A binder for this site on RecX, a regulatory protein from Micrococcales, faces a mixed chemical problem. Leucine, valine and proline side chains lie among charged residues and exposed backbone, so covering the nonpolar surface risks taking water away from polar groups that then need new partners. All structures and binding effects described here are computed, and none has been measured.

The target sequence: MPFADVASPPPEWAAGTRRETPPSVPQPPQPDPATVGVEPDAHDVARQIVLRQLTNSPKSRAQLEQALAKRGCAPDVAAGVLDRMEEVGLVDDAAYAGMLVRSQQAGRGLARRALAQNLRQKGVSDEVAESVLDDVDPAGEEERARDLVEKRLRRLHGLDRTVQMRRLAGLLARKGYPSEVSMRVIREALDATPEHQRD

The starting design, a helical minibinder of 79 residues: MSEEEKEKAISFELFRLSGILKKPKNKNLDREDAEFLIEFLLRMIRLAAGIGEEFLEEALEIADFILKRYFPDFEEKRR

In silico complex, binder last:
């Protein structure tokens, strides 16, 4: 009777997956915890997903909600896990927003309007975004606008003043600077340029 | 994600973890929360080891703090 060897044994989950409760242990009649509420394993799975997400990069609560939903996590399980992590402080949209604002200002020179758009795209509430952005110094924002204009103007040397103004205004508009600030900064920079002062 | 962006993200998270553990309201984190925090930190240590000793030392200090406060028996089992 050759059992040709099964080329490989069945996976352990297939071979031994019958419920392995001890058959000799009758339990008193009690409510099944799985029928009463969310399984403990589902919460552990959700926590592991959140930890992996945060390991990759900082995340907003909304980003974590999306990641959990994408992986089939029930909304009430996701809310419970994220509420607890917010209570502890591991999930903190204000801290996330502050980090993003500092990064975008330093790396891209973005002003308040563009920063607010980016925060909204990341799922930060308008209330949290306004609170974080209210700490941004308006004098620092105008100084960043001057730096952007001064740097770009070096590349526009020789162009007509009207062309320079239009290109600089477009730059600052894309970075989120208000029109009044932009035009003031641009006019000051162009008026200070020897090219426009007299031959 | 660039290497510079990874470094900034790790530094941000280590700073936040240190602050979380020092808050009075978190003095009595339950063991399950502490286990998830230590697991997150262990993942950060792996990344920090690839970036620089300064980040690794910071992560190990936080891990020691968590272990001493929430898992005193763990240190007795270390040989």
């Amino acid at each position: 009777m050759p059992f040709a060897d099964v080329a490989s044994p069945p996976p352990e989950w297939a071979a031994g997956t019958r419920r392995e409760t001890p058959p000799s242990v009758p339990q008193p009649p009690q409510p099944d915890p799985a029928t009463v509420g969310v399984e403990p394993d589902a919460h552990d799975v959700a926590r592991q997903i959140v930890l992996r997400q945060l390991t990759n990069s900082p995340k907003s609560r909304a980003q974590l909600e999306q990641a959990l939903a994408k992986r089939g996590c029930a909304p009430d399980v996701a809310a419970g896990v994220l509420d607890r992590m917010e209570e502890v402080g591991l999930v903190d949209d204000a801290a996330y927003a502050g980090m993003l604002v500092r990064s975008q200002q330093a790396g891209r020179g973005l002003a308040r309007r563009a920063l607010a758009q980016n925060l909204r795209q990341k799922g930060v509430s308008d209330e949290v975004a306004e609170s974080v952005l209210d700490d941004v110094d308006p004098a620092g924002e105008e100084e960043r606008a001057r730096d952007l204009v001064e740097k770009r103007l070096r590349r526009l040397h020789g162009l007509d003043r009207t062309v320079q103004m239009r290109r600089l205004a477009g730059l600052l508009a894309r970075k989120g600077y208000p029109s009044e600030v932009s035009m003031r900064v641009i006019r000051e920079a162009l008026d200070a340029t020897p090219e426009h002062q007299r031959d | 994600m660039s290497e510079e962006e990874k470094e900034k993200a790790i530094s941000f998270e280590l700073f936040r973890l240190s602050g979380i553990l020092k808050k009075p309201k978190n003095k009595n984190l339950d063991r399950e929360d502490a286990e998830f925090l230590i697991e997150f930190l262990l993942r950060m240590i792996r990344l920090a080891a690839g970036i620089g000793e300064e980040f690794l030392e910071e992560a190990l200090e936080i891990a020691d703090f968590i272990l001493k406060r929430y898992f005193p028996d763990f240190e007795e089992k270390r040989r």

Each mutant is compared with the parent sequence, meaning the best design so far. Substitutions always belong to the binder, and target residues are identified as such.

## Mutant 1: R16Y/R43N

R16, in helix 1, hydrogen-bonds to the backbone of target G89 and L90. R43, in helix 2, rests against target T55, near the like-charged target R52. The predicted effect is negative. The mutant cannot be placed reliably on the target, so the cause is uncertain, but tyrosine may be a poor replacement for arginine's flexible set of hydrogen-bond donors.

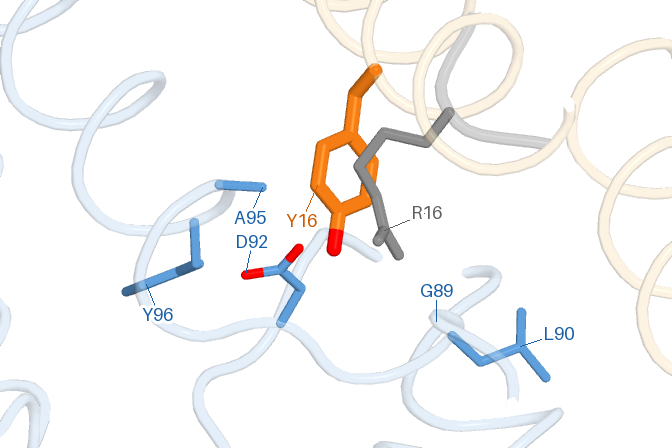
R16Y near target G89, L90 and A95, with the old side chain gray, the new one orange and target residues blue. The close-ups each come from a single predicted structure, whose polar contacts are dashed; some don't hold up in repeat predictions, and the text doesn't count them.

## Mutant 2: A9L/N28K

A9, in helix 1, touches target P58, while the loop residue N28 has no lasting partner. This pair has a positive predicted effect and enters the parent sequence. The binder shifts, L9 reaches target S57 as well as P58, and binder M1 meets target N56. K28 stays free, which suggests, without proving, that the larger nonpolar side chain at position 9 supplies the gain.

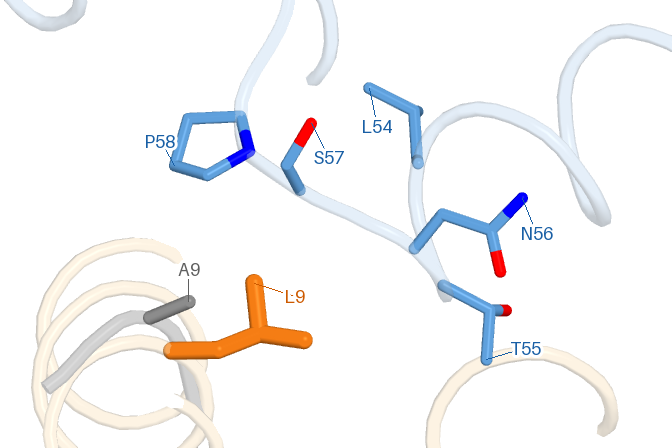
A9L beside the target stretch from L54 to P58.

## Mutant 3: M1N/I20T/K28Y/E32D

M1 touches target N56, I20 in helix 1 covers target G89 and L90, and K28 is free. E32, in helix 2, contacts target R47 close to the acidic target D44. The predicted effect is strongly negative. No dependable binding geometry emerges. Reduced nonpolar cover at position 20 is one possible cause, though the substitutions cannot be separated.

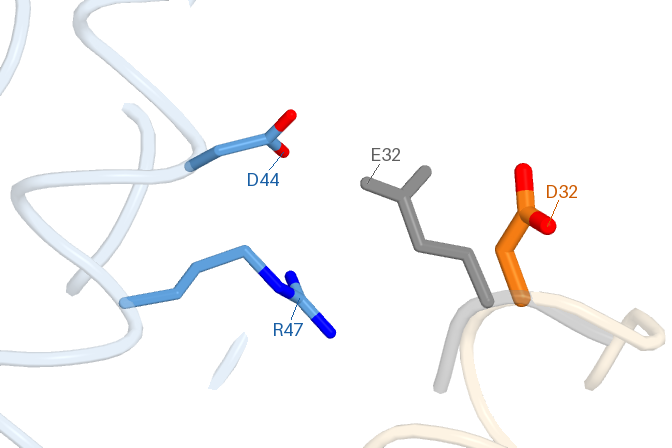
E32D overlaid on the parent's pose, with target D44 and R47.

## Mutant 4: D33E/M44E

Both positions lie in helix 2, where D33 forms salt bridges with target R47 and R84, and M44 leans on target T55. Together the changes have a large negative predicted effect, leaving the binder's position unresolved. A carboxylate in place of methionine may be costly to bury, and lengthening the acid at position 33 may also contribute.

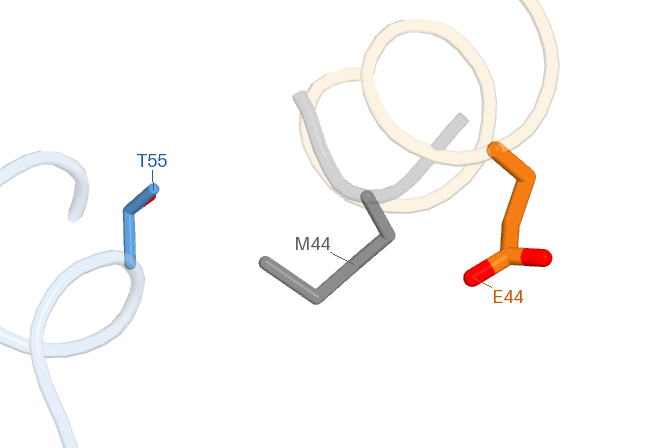
M44E overlaid on the parent's pose, beside target T55.

## Mutant 5: F12I/F40Y

F12, in helix 1, sits against target P58, A95 and M99, and F40, in helix 2, against target L51 and L54. The predicted effect is negative by a wide margin, and no reliable complex results. Both nonpolar patches plausibly suffer: isoleucine lacks the ring's broad face, and tyrosine brings a hydroxyl toward leucines.

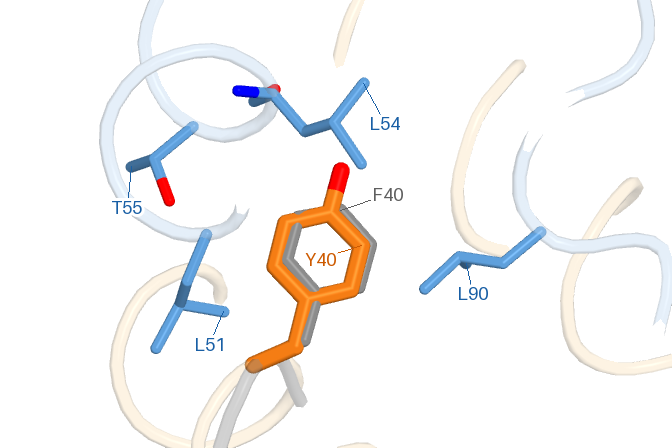
F40Y overlaid on the parent's pose, among target L51, L54, T55 and L90.

## Mutant 6: F12Y/E39Q

F12 contacts target P58, A95 and M99, while E39 in helix 2 hydrogen-bonds to target Q48 and touches target L51. Here the predicted effect is positive, and both substitutions are carried forward.

In a shifted pose, Y12 keeps the ring's contacts and adds a hydrogen bond to the backbone of target Y96. Q39 retains its partners and also reaches target F3. Elsewhere, binder R16 meets target A95, and binder K28 makes a backbone hydrogen bond with target R84. Adding a polar bond without sacrificing packing is a likely benefit, although Q39 may share the credit.

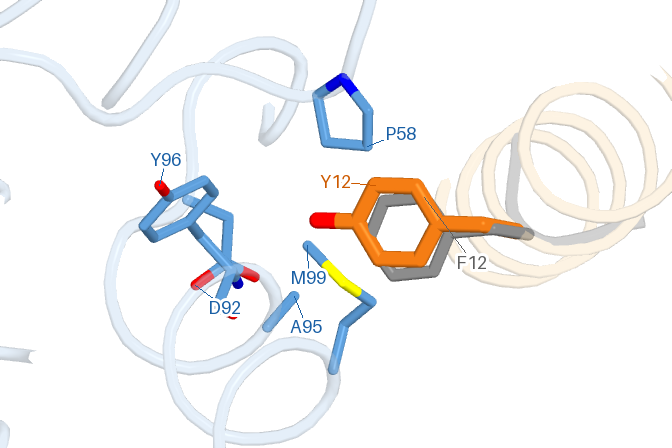
F12Y near target P58, A95, Y96 and M99, with the old binder overlaid on the new pose.

## Mutant 7: Y12F/E32S/D33E/I66F

Y12 bonds to the backbone of target Y96, while E32 and D33 pair with target R47 and R84, respectively. I66, in helix 3, has no regular contact. The predicted effect is sharply negative. The binder adopts a different pose in which none of the new residues steadily engages the target, perhaps because polar anchors on both interface helices change at once.

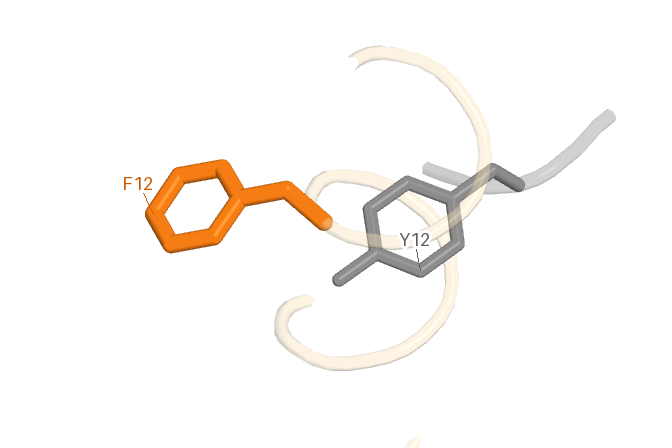
Y12F with the old binder overlaid on the new pose, where no target residue is near enough to draw.

## Mutant 8: R16M/Q39G

R16 bonds to the target backbone at G89 and L90 and touches target A95. Q39 contacts target F3, Q48 and L51. Replacing them has a strongly negative predicted effect, with no trustworthy placement. Either loss could explain this: methionine cannot donate arginine's hydrogen bonds, and glycine removes a side chain while tending to destabilize helices.

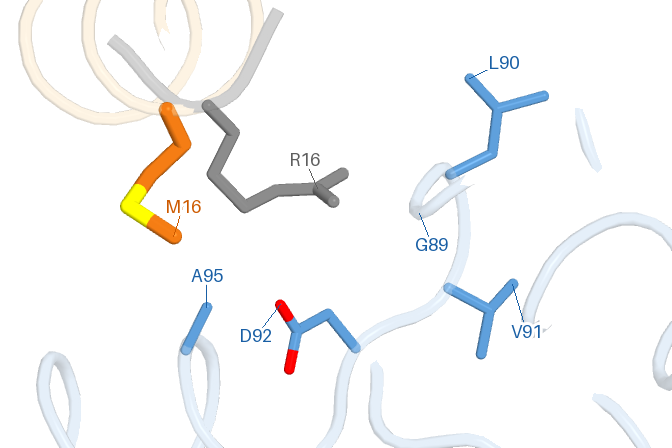
R16M overlaid on the parent's pose, near target G89, L90 and A95.

## Mutant 9: E32K/F40Y

E32 pairs with target R47 but lies near the like-charged target D44, and F40 rests on target L51 and L54. The predicted effect is large and negative. K32 now pairs with target D44, and Y40 still meets both leucines, but the binder shifts and loses contacts from M1, L9 and Y12 to target N56, S57 and P58, respectively. Accommodating the hydroxyl may displace helix 1, though the charge reversal could also matter.

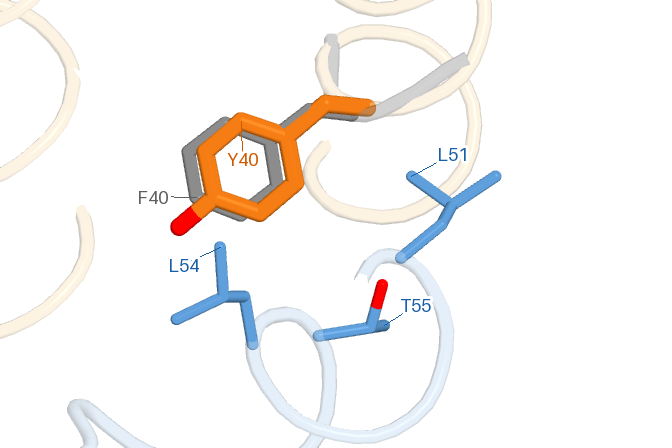
F40Y near target L51, L54 and T55, with the old binder overlaid on the new pose.

## Mutant 10: L17I/E32K/F36V/R69Y

L17 in helix 1 grazes target L90, E32 pairs with target R47, and R69 in helix 3 has no stable partner. F36, in helix 2, spreads across target R47, L51, L54, M85 and L90. The predicted effect is positive, so all four substitutions join the parent sequence.

K32 forms a salt bridge with target D44 while lying against the like-charged target R47. V36 touches only target L51, and I17 and Y69 make no lasting contact. As the binder shifts, Y12 gains a hydrogen bond to the backbone of target A95, and I20 and D33 meet target V88. Some contacts disappear, including binder D30's salt bridge with target R84. The smaller valine may let the helices settle differently. Since E32K appears here too, F40Y becomes the likelier liability in mutant 9.

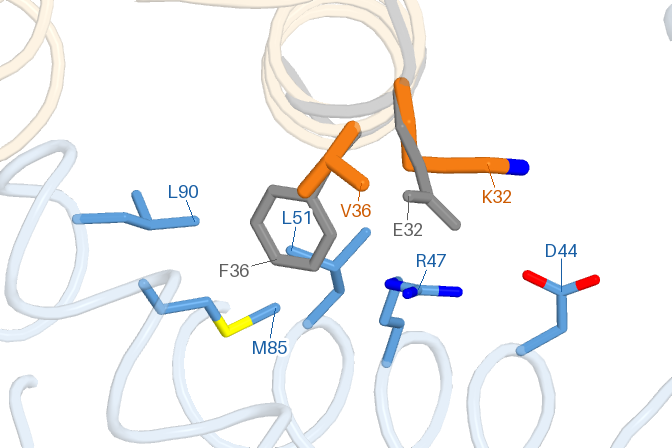
F36V and E32K near target D44, R47 and L51, with the old binder overlaid on the new pose.

## Mutant 11: Y12F/F40L

Y12 bonds to the backbone of target A95 and Y96, and F40 spans target L51, L54 and L90. A large negative predicted effect follows. F12 preserves nonpolar contact but cannot make those hydrogen bonds, and L40 reaches only target L51. Binder R43 also loses contact with target R52. The missing hydroxyl and the poorer cover of the leucines are both plausible causes.

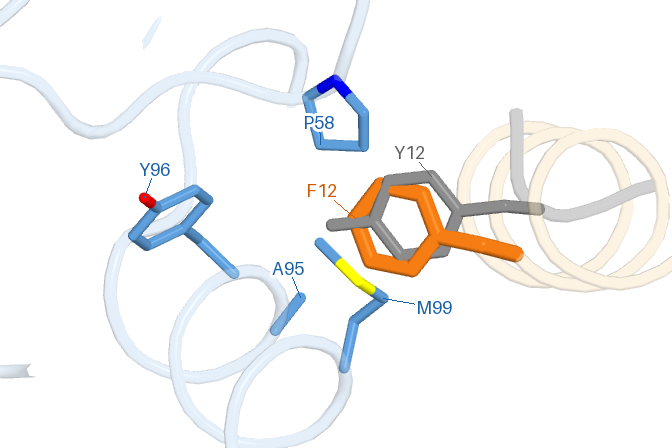
Y12F among target P58, A95, Y96 and M99.

## Mutant 12: D30T/D33E

The loop residue D30 only brushes target R84, whereas D33 forms a salt bridge with it and touches target V88. The predicted effect is strongly negative, and the mutant has no well-defined position. Removing one acid and lengthening the other may spoil the charge pairing around that arginine.

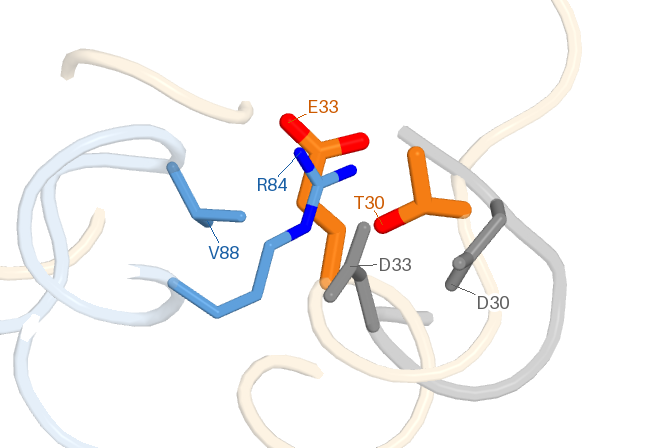
D33E and D30T overlaid on the parent's pose, with target R84 and V88.

## Mutant 13: S11R/R16I/R43N/E54Y

S11 in helix 1 and E54 in helix 3 lack regular partners. R16 bonds to the target backbone at G89 and L90, while R43 bonds to target Q48 and lies along target L51, R52 and T55. For this set the predicted effect is heavily negative.

I16 merely touches target L90, and N43 keeps only target T55. The shifted binder gains some packing elsewhere, but Y12 loses its bonds to the target backbone. The added packing apparently cannot make up for the lost hydrogen bonds.

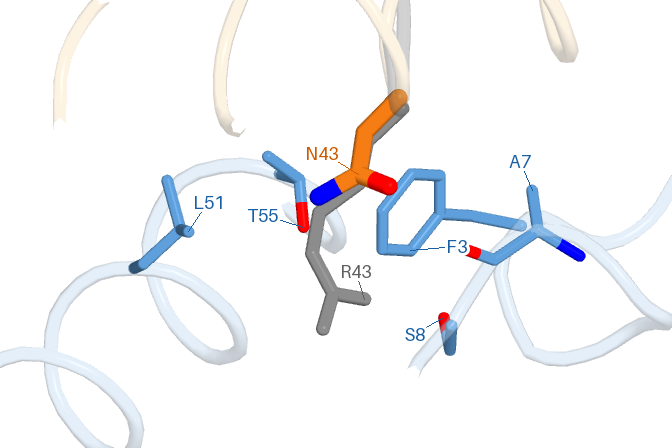
R43N near target F3, L51 and T55, with the old binder overlaid on the new pose.

## Mutant 14: R31Y/D33E

R31, in helix 2, makes no persistent contact, and D33 engages target R84 and V88. The predicted effect is negative. Y31 remains free, while E33 pairs with target R47 and R84 and touches target M85 and L90 in a different pose. Richer contacts at one residue may come at the expense of the overall fit.

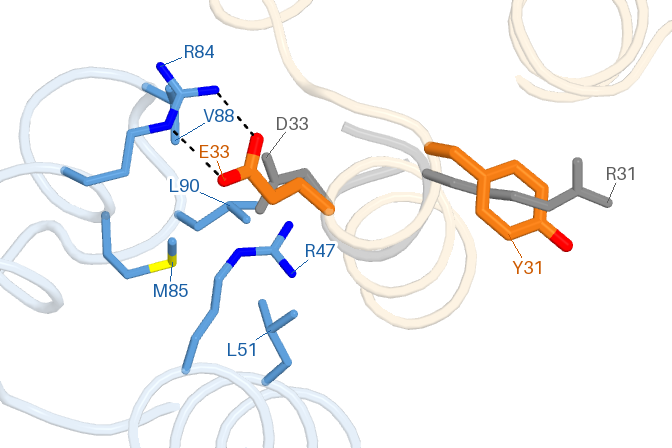
D33E and R31Y with target R47, R84, M85 and L90, the old binder overlaid on the new pose.

## Mutant 15: D33E/R43A

D33 pairs with target R84, and R43 runs along the target helix from Q48 to T55. Changing both gives a strongly negative predicted effect. E33 keeps the salt bridge, but A43 touches only target T55, and the shifted binder loses contacts from K32 to target R47 and from L47 to target T55. Arginine's reach and hydrogen bond may be worth more than relief from repulsion by target R52.

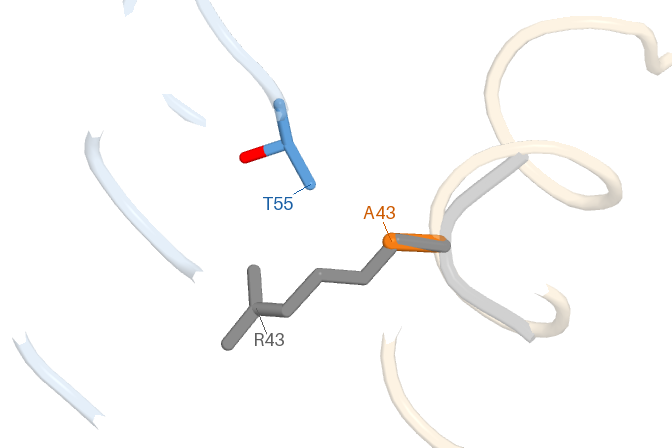
R43A beside target T55, with the old binder overlaid on the new pose.

## Mutant 16: K27I/D33E

K27 is a loop residue without a steady partner, and D33 contacts target R84 and V88. The predicted effect is negative and large. In a different pose, I27 meets target E87 and V88, and E33 takes the same partners as in mutant 14. The new nonpolar contact and the longer acid may together draw the binder into a poorer arrangement.

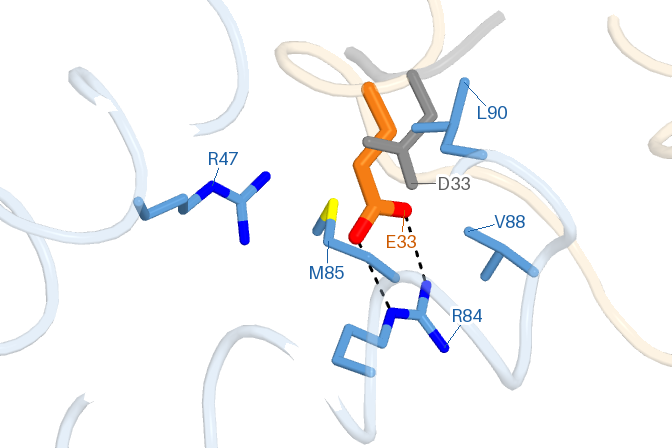
D33E near target R47, R84, M85 and L90, with the old binder overlaid on the new pose.

## Mutant 17: D33E/E76K

D33 again starts against target R84 and V88, while E76 in helix 4 has no regular contact. This time the predicted effect is negative. E33 keeps both partners but approaches the like-charged target E87, and K76 stays free. Binder D30 regains its salt bridge with target R84, but Y12, K32 and R43 each lose a contact as the pose shifts. D33E is never tested alone, yet every mutant carrying it fares worse, suggesting that the extra methylene disturbs the fit.

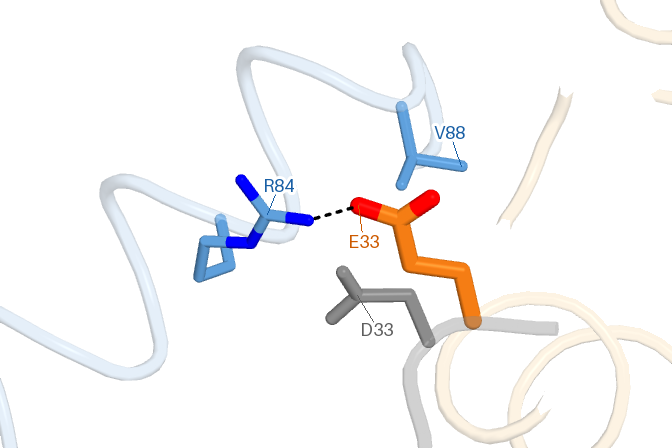
D33E beside target R84 and V88.

## What the target wants

The best design is mutant 10, which carries A9L/F12Y/L17I/N28K/E32K/F36V/E39Q/R69Y and is predicted to be far better than the start.

Its sequence: MSEEEKEKLISYELFRISGILKKPKNKKLDRKDAEVLIQFLLRMIRLAAGIGEEFLEEALEIADFILKYYFPDFEEKRR

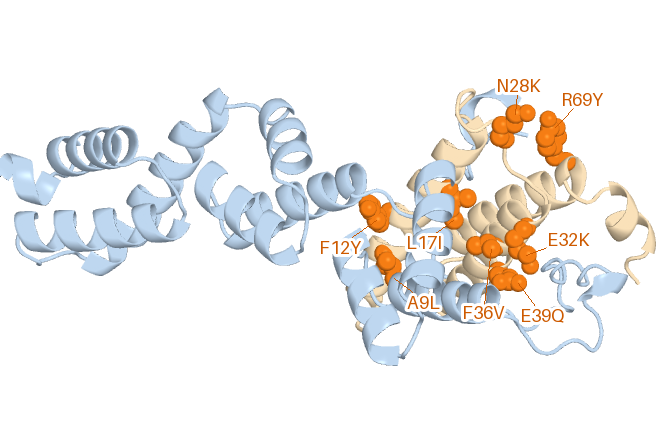
The final complex, with the target pale blue, the binder pale orange and side chains that differ from the start as orange spheres.

On binder helix 1, the predictions favor leucine at position 9 against target S57 and P58, and tyrosine at 12, whose ring covers target P58 and M99 while its hydroxyl can reach the target backbone at A95 and Y96. They also favor arginine at 16, bonding to the backbone of target G89 and L90, with nonpolar I20 alongside.

On helix 2, they favor a short aspartate at 33 for target R84, phenylalanine at 40 for the target's leucine patch, and a long arginine at 43 along target Q48 to T55. Lysine at 32 facing target D44, valine at 36 and glutamine at 39 also suit the modelled interface, although each arrives with other substitutions.

The predictions disfavor glutamate at 33 or 44, tyrosine or leucine at 40, loss of the hydroxyl at 12, and the tested replacements of either interface arginine. These preferences are inferred from combined substitutions, and are firmest where the same result recurs with different partners, as at positions 16, 33, 40 and 43.